# Shaping a nanobody against an anti-sigma factor antagonist

Our target is an anti-sigma factor antagonist from Actinoplanes, or possibly one domain of it: MLPAPLWSAQVAAHDHTHTVTITGELDLHGADALRLLLIAELDTGDLSTVIADLADVTFLDSAALGALIRAYQHADDTGRQFLVRNPSRPVQRILEITGVNDILNPPADIKE

Our starting binder is a nanobody: EVQLVESGGGLVQAGGSLRLSCVASGITISKYFMAWYRQPPGNERDWVATIGGDKKAYADSVKGRFTVSRDNAKNTLYLQMNSLEPEDTATYYCWDLDDDIWGQGTLVTVSS

A model of the two together, with the target as the first chain:
């Protein structure tokens, strides 16, 4: 019996950008589901960009980070863009100490 | 099977330069997120630099002195280390973020 998911996601579309707002704790248990969700959004026709909005993410481990990295790579391979935005301070620290913050969440003066 | 083998470590005087290599097999390094970490004696591993796609990121302590790069023909990740300081003394590891695979490490000793 698997425990209930500790996270959820909602998708909103504006022009050619889909924003996936993620809520809760992202860990090994949810990493595959997150990866598949983000790739499915990236494979949607008529878009150029998927943004993962992390404002309500309270926990992120290395497995969940891997899901974000694979989404980025999929976007790069298919001529699209993947970004993360609004990480909480603890989540931003994880992105920084793994060296992916400036790549996945570039500075505010470079908006996409 | 993914394998990473670091080399190029050694003893160098403060102010000197050294280039580390990480030869990869089982992956095409040009498509992957790859990183350098270092573990100073008696301390935990610290992030040094990350390369993903055509983007690079550096820890504040090495920015301007270290450069991460790769040679796709040789499937090799490099870390060019300039203006070395005794505080740079550590075992340096390359890390395949995509597969969570680490190399064996190469020791760099910077003498004052």
């Amino acid at each position: 019996m698997l425990p209930a998911p500790l996270w959820s996601a909602q998708v909103a579309a504006h022009d050619h950008t889909h924003t996936v707002t993620i809520t809760g704790e992202l860990d090994l248990h949810g990493a595959d589901a997150l990866r598949l969700l983000l790739i499915a959004e990236l494979d949607t026709g008529d878009l150029s960009t998927v943004i993962a909005d992390l404002a309500d993410v309270t926990f992120l481990d290395s497995a969940a980070l891997g899901a974000l990295i694979r989404a980025y790579q999929h976007a790069d391979d298919t001529g699209r863009q993947f970004l993360v935005r609004n990480p909480s301070r603890p989540v931003q620290r994880i992105l920084e100490i793994t060296g992916v913050n400036d790549i996945l969440n570039p500075p505010a003066d470079i908006k996409e | 099977e993914v394998q990473l083998v670091e080399s190029g470590g050694g003893l160098v005087q403060a102010g000197g330069s050294l280039r580390l290599s990480c030869v990869a097999s089982g992956i095409t390094i040009s498509k992957y997120f790859m990183a350098w970490y270092r573990q100073p004696p008696g301390n935990e591993r610290d992030w040094v630099a990350t390369i993903g796609g055509d983007k690079k990121a550096y820890a504040d302590s090495v920015k301007g002195r270290f450069t991460v790069s790769r040679d796709n023909a040789k499937n090799t990740l490099y870390l060019q280390m300039n203006s070395l300081e005794p505080e740079d003394t550590a075992t340096y590891y390359c890390w395949d973020l995509d597969d969570d695979i680490w190399g064996q490490g190469t020791l760099v000793t910077v003498s004052s």

The site is mostly helical. It takes in the target's Ser62, a stretch from Gly66 to Gln73, and another from Glu96 to Ile103, where Gly99 lies in a loop. We number each chain sequentially, without an antibody numbering scheme.

Every structure and outcome here is a computed prediction, untested at the bench. Each candidate carries replacements in the nanobody and is compared with the parent sequence, the best design so far.

## 1. Asp98→Asn and Asp100→Ser

We begin in CDR3. Asp98 hydrogen-bonds to the target's Gln73 and, through its backbone, to Arg70, while Asp100 has no lasting contact.

This variant is predicted to bind more strongly, and it becomes the parent sequence. Asn98 keeps both bonds, and Ser100 reaches the target's Ser62. The new bond or the reduced negative charge may help, but we cannot divide the credit.

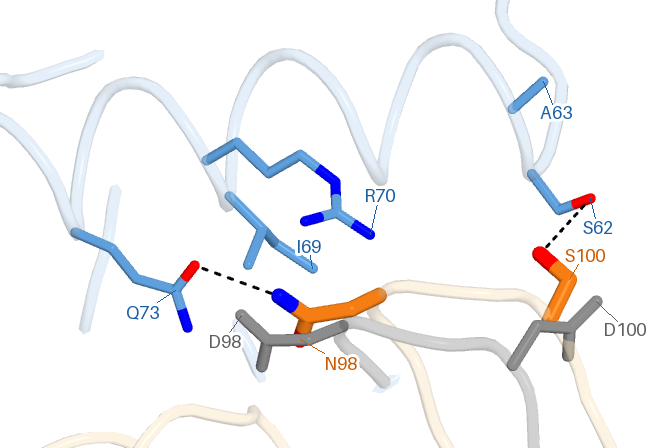
Asp98→Asn and Asp100→Ser near the target's Ser62, Arg70 and Gln73, with old side chains gray, new ones orange and target residues blue. In every panel, a dashed line is a polar contact in that particular model; the text counts only contacts that most of the models share.

## 2. Phe33→Pro and Thr50→Gly

Phe33, in CDR1, rests against the target's Ile69, Tyr72, Gln73, Val100 and Ile103. Thr50, in CDR2, hydrogen-bonds to the backbone of target Thr98 and lies against Gly99.

With these replacements, predicted binding drops sharply, and no reliable bound arrangement emerges. Losing an aromatic ring and a hydroxyl together probably leaves too little to anchor the nanobody.

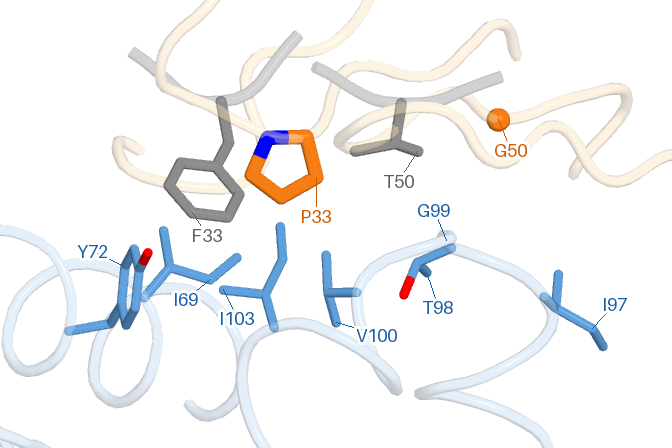
Phe33→Pro and Thr50→Gly with the target's Ile69, Tyr72, Thr98, Gly99 and Ile103.

## 3. Trp95→His

Now consider Trp95 in CDR3, whose large ring leans on the target's Thr98.

Histidine here yields a much tighter binder in the model, so we carry it forward. Yet His95 makes no steady contact, and the binder's Leu97 leaves target Ile69 and now sits against Thr98. The contacts don't explain the gain, though a smaller ring might let the loop settle better.

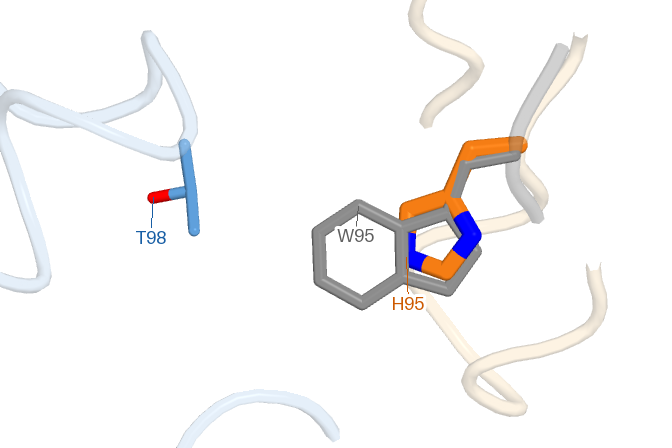
Trp95→His beside the target's Thr98.

## 4. Leu97→Val and Asp99→Gly

Staying in CDR3, we have Leu97 against the target's Thr98, and Asp99 in a salt bridge with its Arg70.

The predicted direction is steeply downward. Valine only grazes the target and glycine cannot form the salt bridge. Either loss could matter, and a new bond from the binder's Thr50 to the backbone of target Gly99 does not compensate.

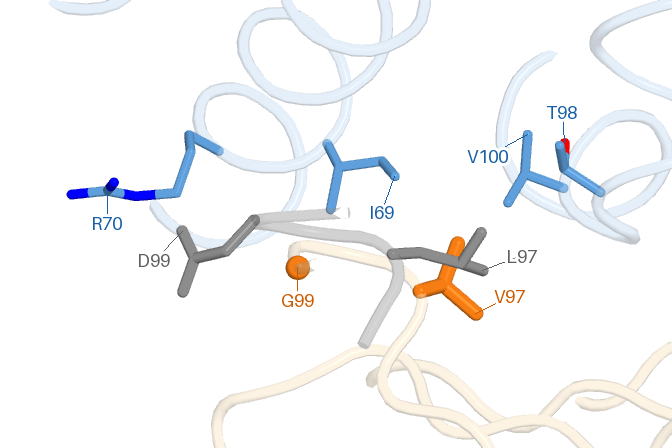
Leu97→Val and Asp99→Gly with the target's Ile69, Arg70, Thr98 and Val100.

## 5. Tyr32→Trp and Leu97→Gln

Tyr32, in CDR1, just brushes the target's Arg70 and Gln73. Leu97 supplies nonpolar contact with its Thr98.

This candidate is predicted to show weaker binding than the parent sequence. Trp32 remains peripheral. Gln97 hydrogen-bonds to the backbone of target Thr98, but the nanobody's framework Tyr37 loses its bond to the backbone of target Ile97. Trading nonpolar packing for a polar contact may be a poor bargain here.

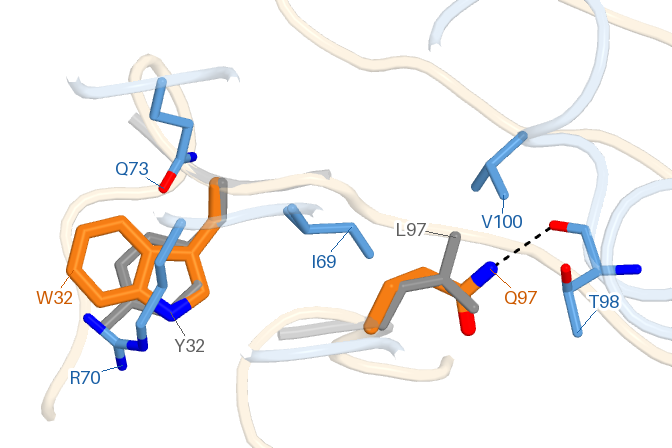
Tyr32→Trp and Leu97→Gln near the target's Arg70, Gln73 and Thr98.

## 6. Tyr32→Ser and Asp99→Thr

Both of these residues lie near the target's Arg70: Tyr32 touches it lightly, and Asp99 pairs with its charge.

Modelled binding falls a long way. Ser32 skims target Gln73, and Thr99 finds no stable partner. The binder's Lys55 gains a hydrogen bond to target Tyr72 and its Leu97 regains Ile69, but the missing salt bridge probably outweighs them.

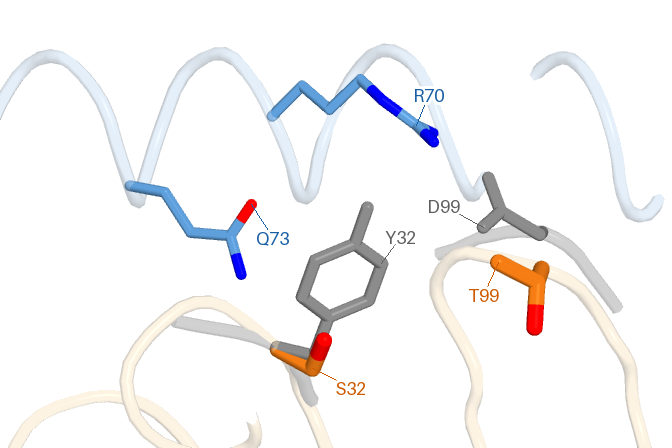
Tyr32→Ser and Asp99→Thr by the target's Arg70 and Gln73.

## 7. Phe33→Leu

Here we change only Phe33, the ring that spans the target's surface from Ile69 and Tyr72 across to Val100 and Ile103.

The replacement gives a far looser binder by prediction, with no trustworthy docked structure. Being hydrophobic is apparently not enough. This patch seems to need the size and flat face of the ring, which proline also lacks.

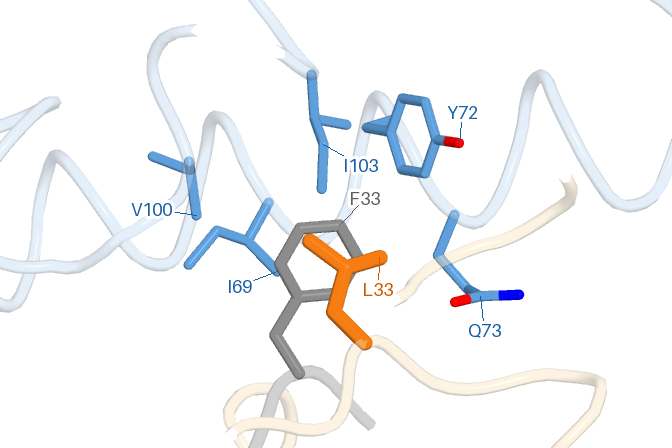
Phe33→Leu among the target's Ile69, Tyr72, Gln73, Val100 and Ile103.

## 8. Thr50→Ser and Leu97→Glu

These two binder residues meet at the target's Thr98, with Thr50 bonding to its backbone and Leu97 packing against it.

The computed trend is strongly downward. Ser50 bonds to the backbone of target Gly99 instead, and Glu97 hardly reaches the surface. The binder's Gly52 and Ala57 pick up target Tyr72 and Ile103, while its Phe33 loses Gln73 and Tyr37 loses its backbone partner. The interface appears to shift, perhaps from the missing methyl group or from a charge beside nonpolar residues.

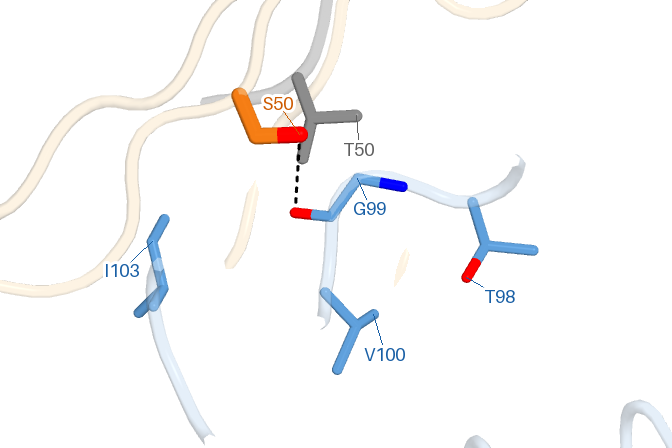
Thr50→Ser near the target's Thr98, Gly99, Val100 and Ile103.

## 9. Gly53→Phe and Ser100→Asn

Gly53, in CDR2, has no regular partner, and Ser100 at this stage only brushes the target's Ser62.

We expect much weaker binding from this variant. Phe53 does pack on target Tyr72, Gln73 and Asp76, and Asn100 bonds to Ser62, although the binder's Phe33 loses Gln73. So added contacts guarantee nothing. Possibly the loop needs glycine's flexibility, or the new ring crowds Phe33.

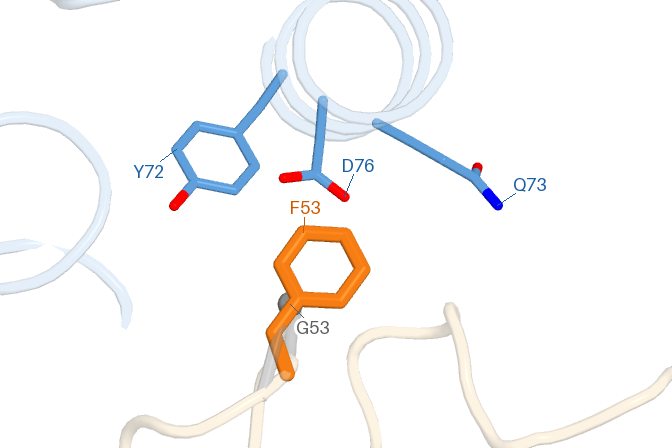
Gly53→Phe against the target's Tyr72, Gln73 and Asp76.

## 10. Gly52→Asp and Lys55→Met

In the same loop, Gly52 grazes the target's Ile103, and Lys55 lies against it.

Given this pair, predicted binding declines. Met55 preserves the contact, while Asp52 comes near target Tyr72, Gln73 and Ile103 without bonding. An unpaired charge there is a plausible cost.

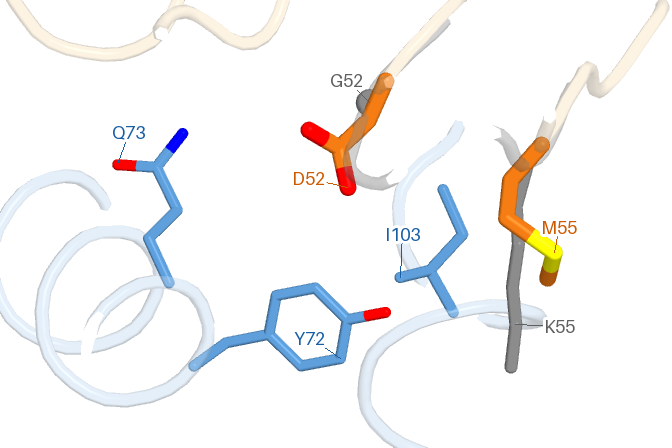
Gly52→Asp and Lys55→Met near the target's Tyr72, Gln73 and Ile103.

## 11. Tyr32→Arg and Lys55→Phe

Recall that Tyr32 sits loosely by the target's Arg70 and Gln73, and Lys55 packs on its Ile103.

Together these replacements yield a tighter predicted binder, our new parent sequence. Phe55 spreads across target Gly99, Asp102 and Ile103, whereas Arg32 puts a positive charge close to the target's positive Arg70. The ring's broader coverage is the likelier benefit, though neither change is made alone.

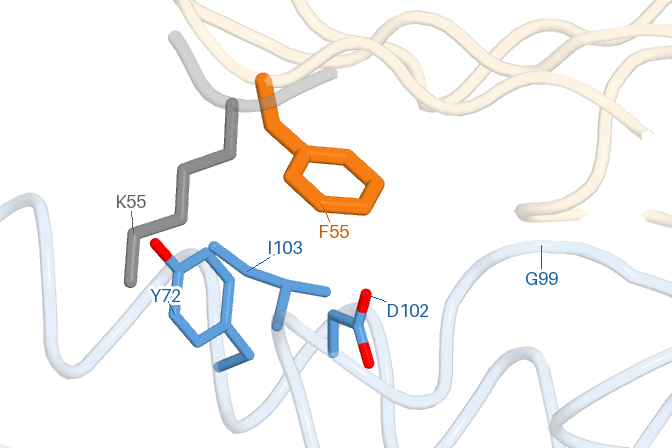
Lys55→Phe with the target's Gly99, Asp102 and Ile103.

## 12. Phe55→Leu and Asp99→Val

Phe55 now covers the target's Gly99, Asp102 and Ile103, and Asp99 still holds its Arg70.

The forecast points sharply down. Leu55 retains only Ile103, and Val99 makes no lasting contact. The binder's Arg32 is no longer close to target Arg70, but that relief seems small beside the lost salt bridge and packing.

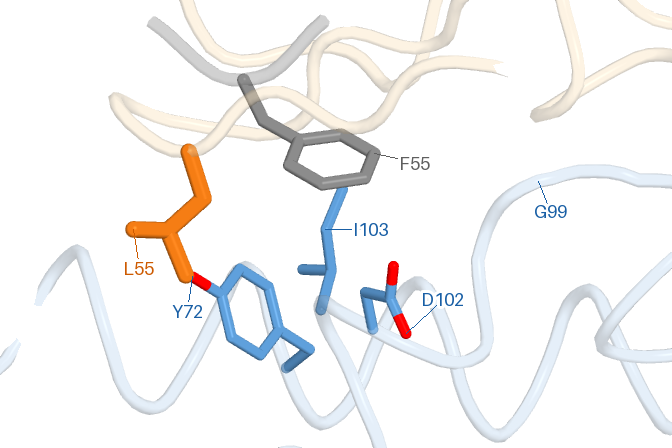
Phe55→Leu beside the target's Gly99, Asp102 and Ile103.

## 13. Phe55→Leu and Leu97→Met

We again replace the ring lying over target Ile103, this time along with Leu97, which rests on target Thr98.

This variant is expected to bind less well. Leu55 again keeps just Ile103. Met97 reaches target Ile69 as well as Thr98, and the binder's Ala57 meets Gly99. However, its Tyr37 and Asn98 lose their backbone-mediated bonds, and Thr50 loses its packing, suggesting a poorer overall fit.

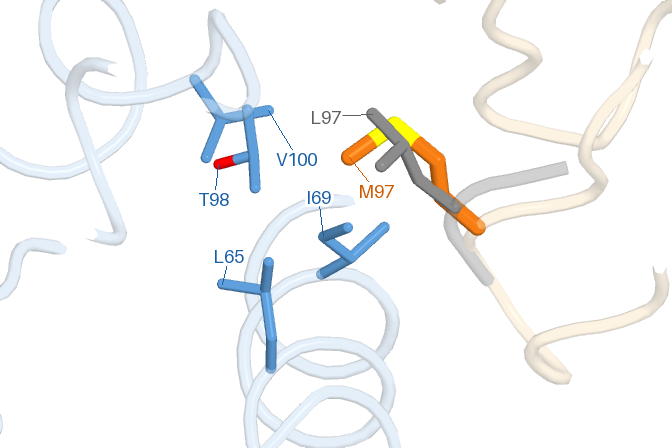
Leu97→Met near the target's Leu65, Ile69, Thr98 and Val100.

## 14. Thr50→Gln

Thr50 tucks against the target's Gly99 while bonding to the backbone of Thr98.

With glutamine, computed binding drops steeply, and the complex cannot be modelled with confidence. Glutamine can form hydrogen bonds too, but it is probably too long for such a close approach.

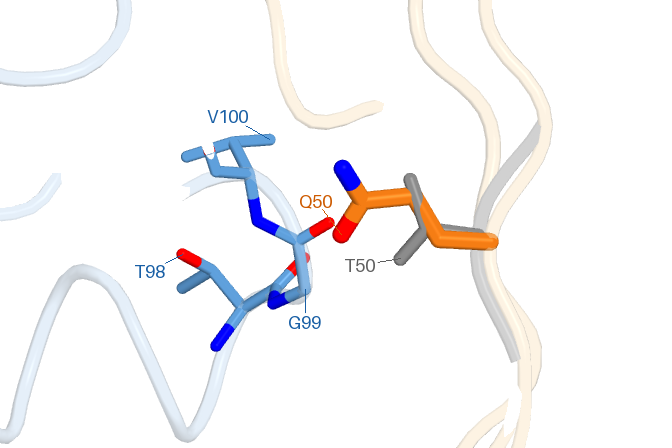
Thr50→Gln laid onto the parent sequence's pose, with the target's Thr98, Gly99 and Val100.

## 15. Phe55→Trp

We return to the ring of Phe55 on the target's Gly99, Asp102 and Ile103.

Tryptophan gives a binder predicted to be about equivalent, so we keep phenylalanine. Trp55 packs on target Val100 and Ile103, which suggests that either aromatic ring can serve.

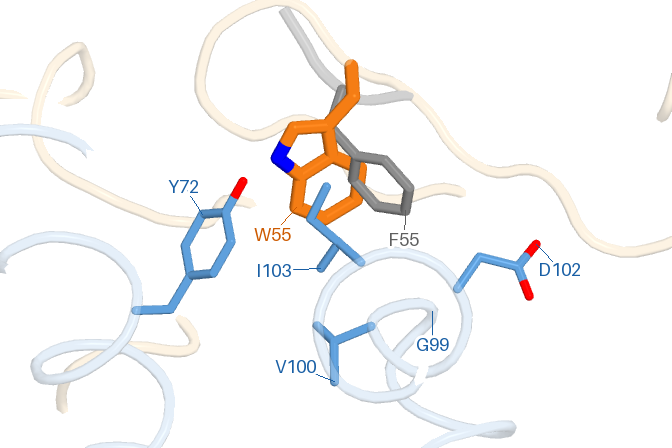
Phe55→Trp near the target's Gly99, Val100, Asp102 and Ile103.

## 16. Thr50→Lys

This replacement puts lysine where Thr50's hydroxyl meets the backbone of target Thr98.

The predicted direction is far downward, with no dependable binding geometry. A long, charged side chain probably cannot fit against the target's backbone here.

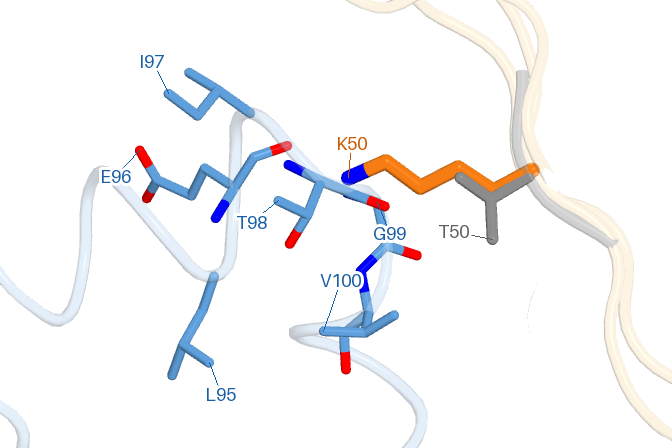
Thr50→Lys laid onto the parent sequence's pose, with the target's Ile97, Thr98 and Gly99.

## What this target wants

The best design overall is candidate 11: EVQLVESGGGLVQAGGSLRLSCVASGITISKRFMAWYRQPPGNERDWVATIGGDFKAYADSVKGRFTVSRDNAKNTLYLQMNSLEPEDTATYYCHDLNDSIWGQGTLVTVSS

It carries Tyr32→Arg, Lys55→Phe, Trp95→His, Asp98→Asn and Asp100→Ser. Its interface is modelled confidently, and its predicted binding is far better than at the start.

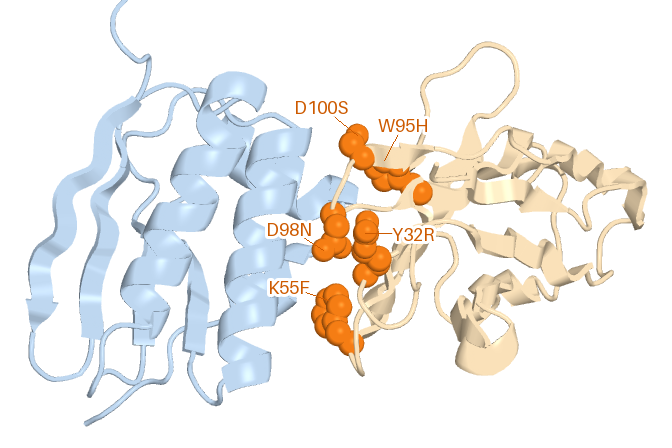
The final complex, with the target pale blue, the binder pale orange and the changed side chains as orange spheres.

The predictions favor a binder with Phe33 on the target's hydrophobic patch and an aromatic ring at 55 over target Ile103. They favor a compact Thr50 bonding to the target's backbone, with framework Tyr37 and Trp47 engaging the same Ile97 to Gly99 stretch. In CDR3, they prefer histidine to tryptophan at 95, and they retain a nonpolar Leu97, Asn98 bonding to target Gln73, and an acidic Asp99 facing target Arg70.

They argue against leucine at binder position 33 and long side chains at 50. Replacing the binder's Asp99, Leu97, Gly52 or Gly53 also looks costly, although those changes always come paired with others. Above all, the predictions disfavor new contacts gained at the expense of existing anchors.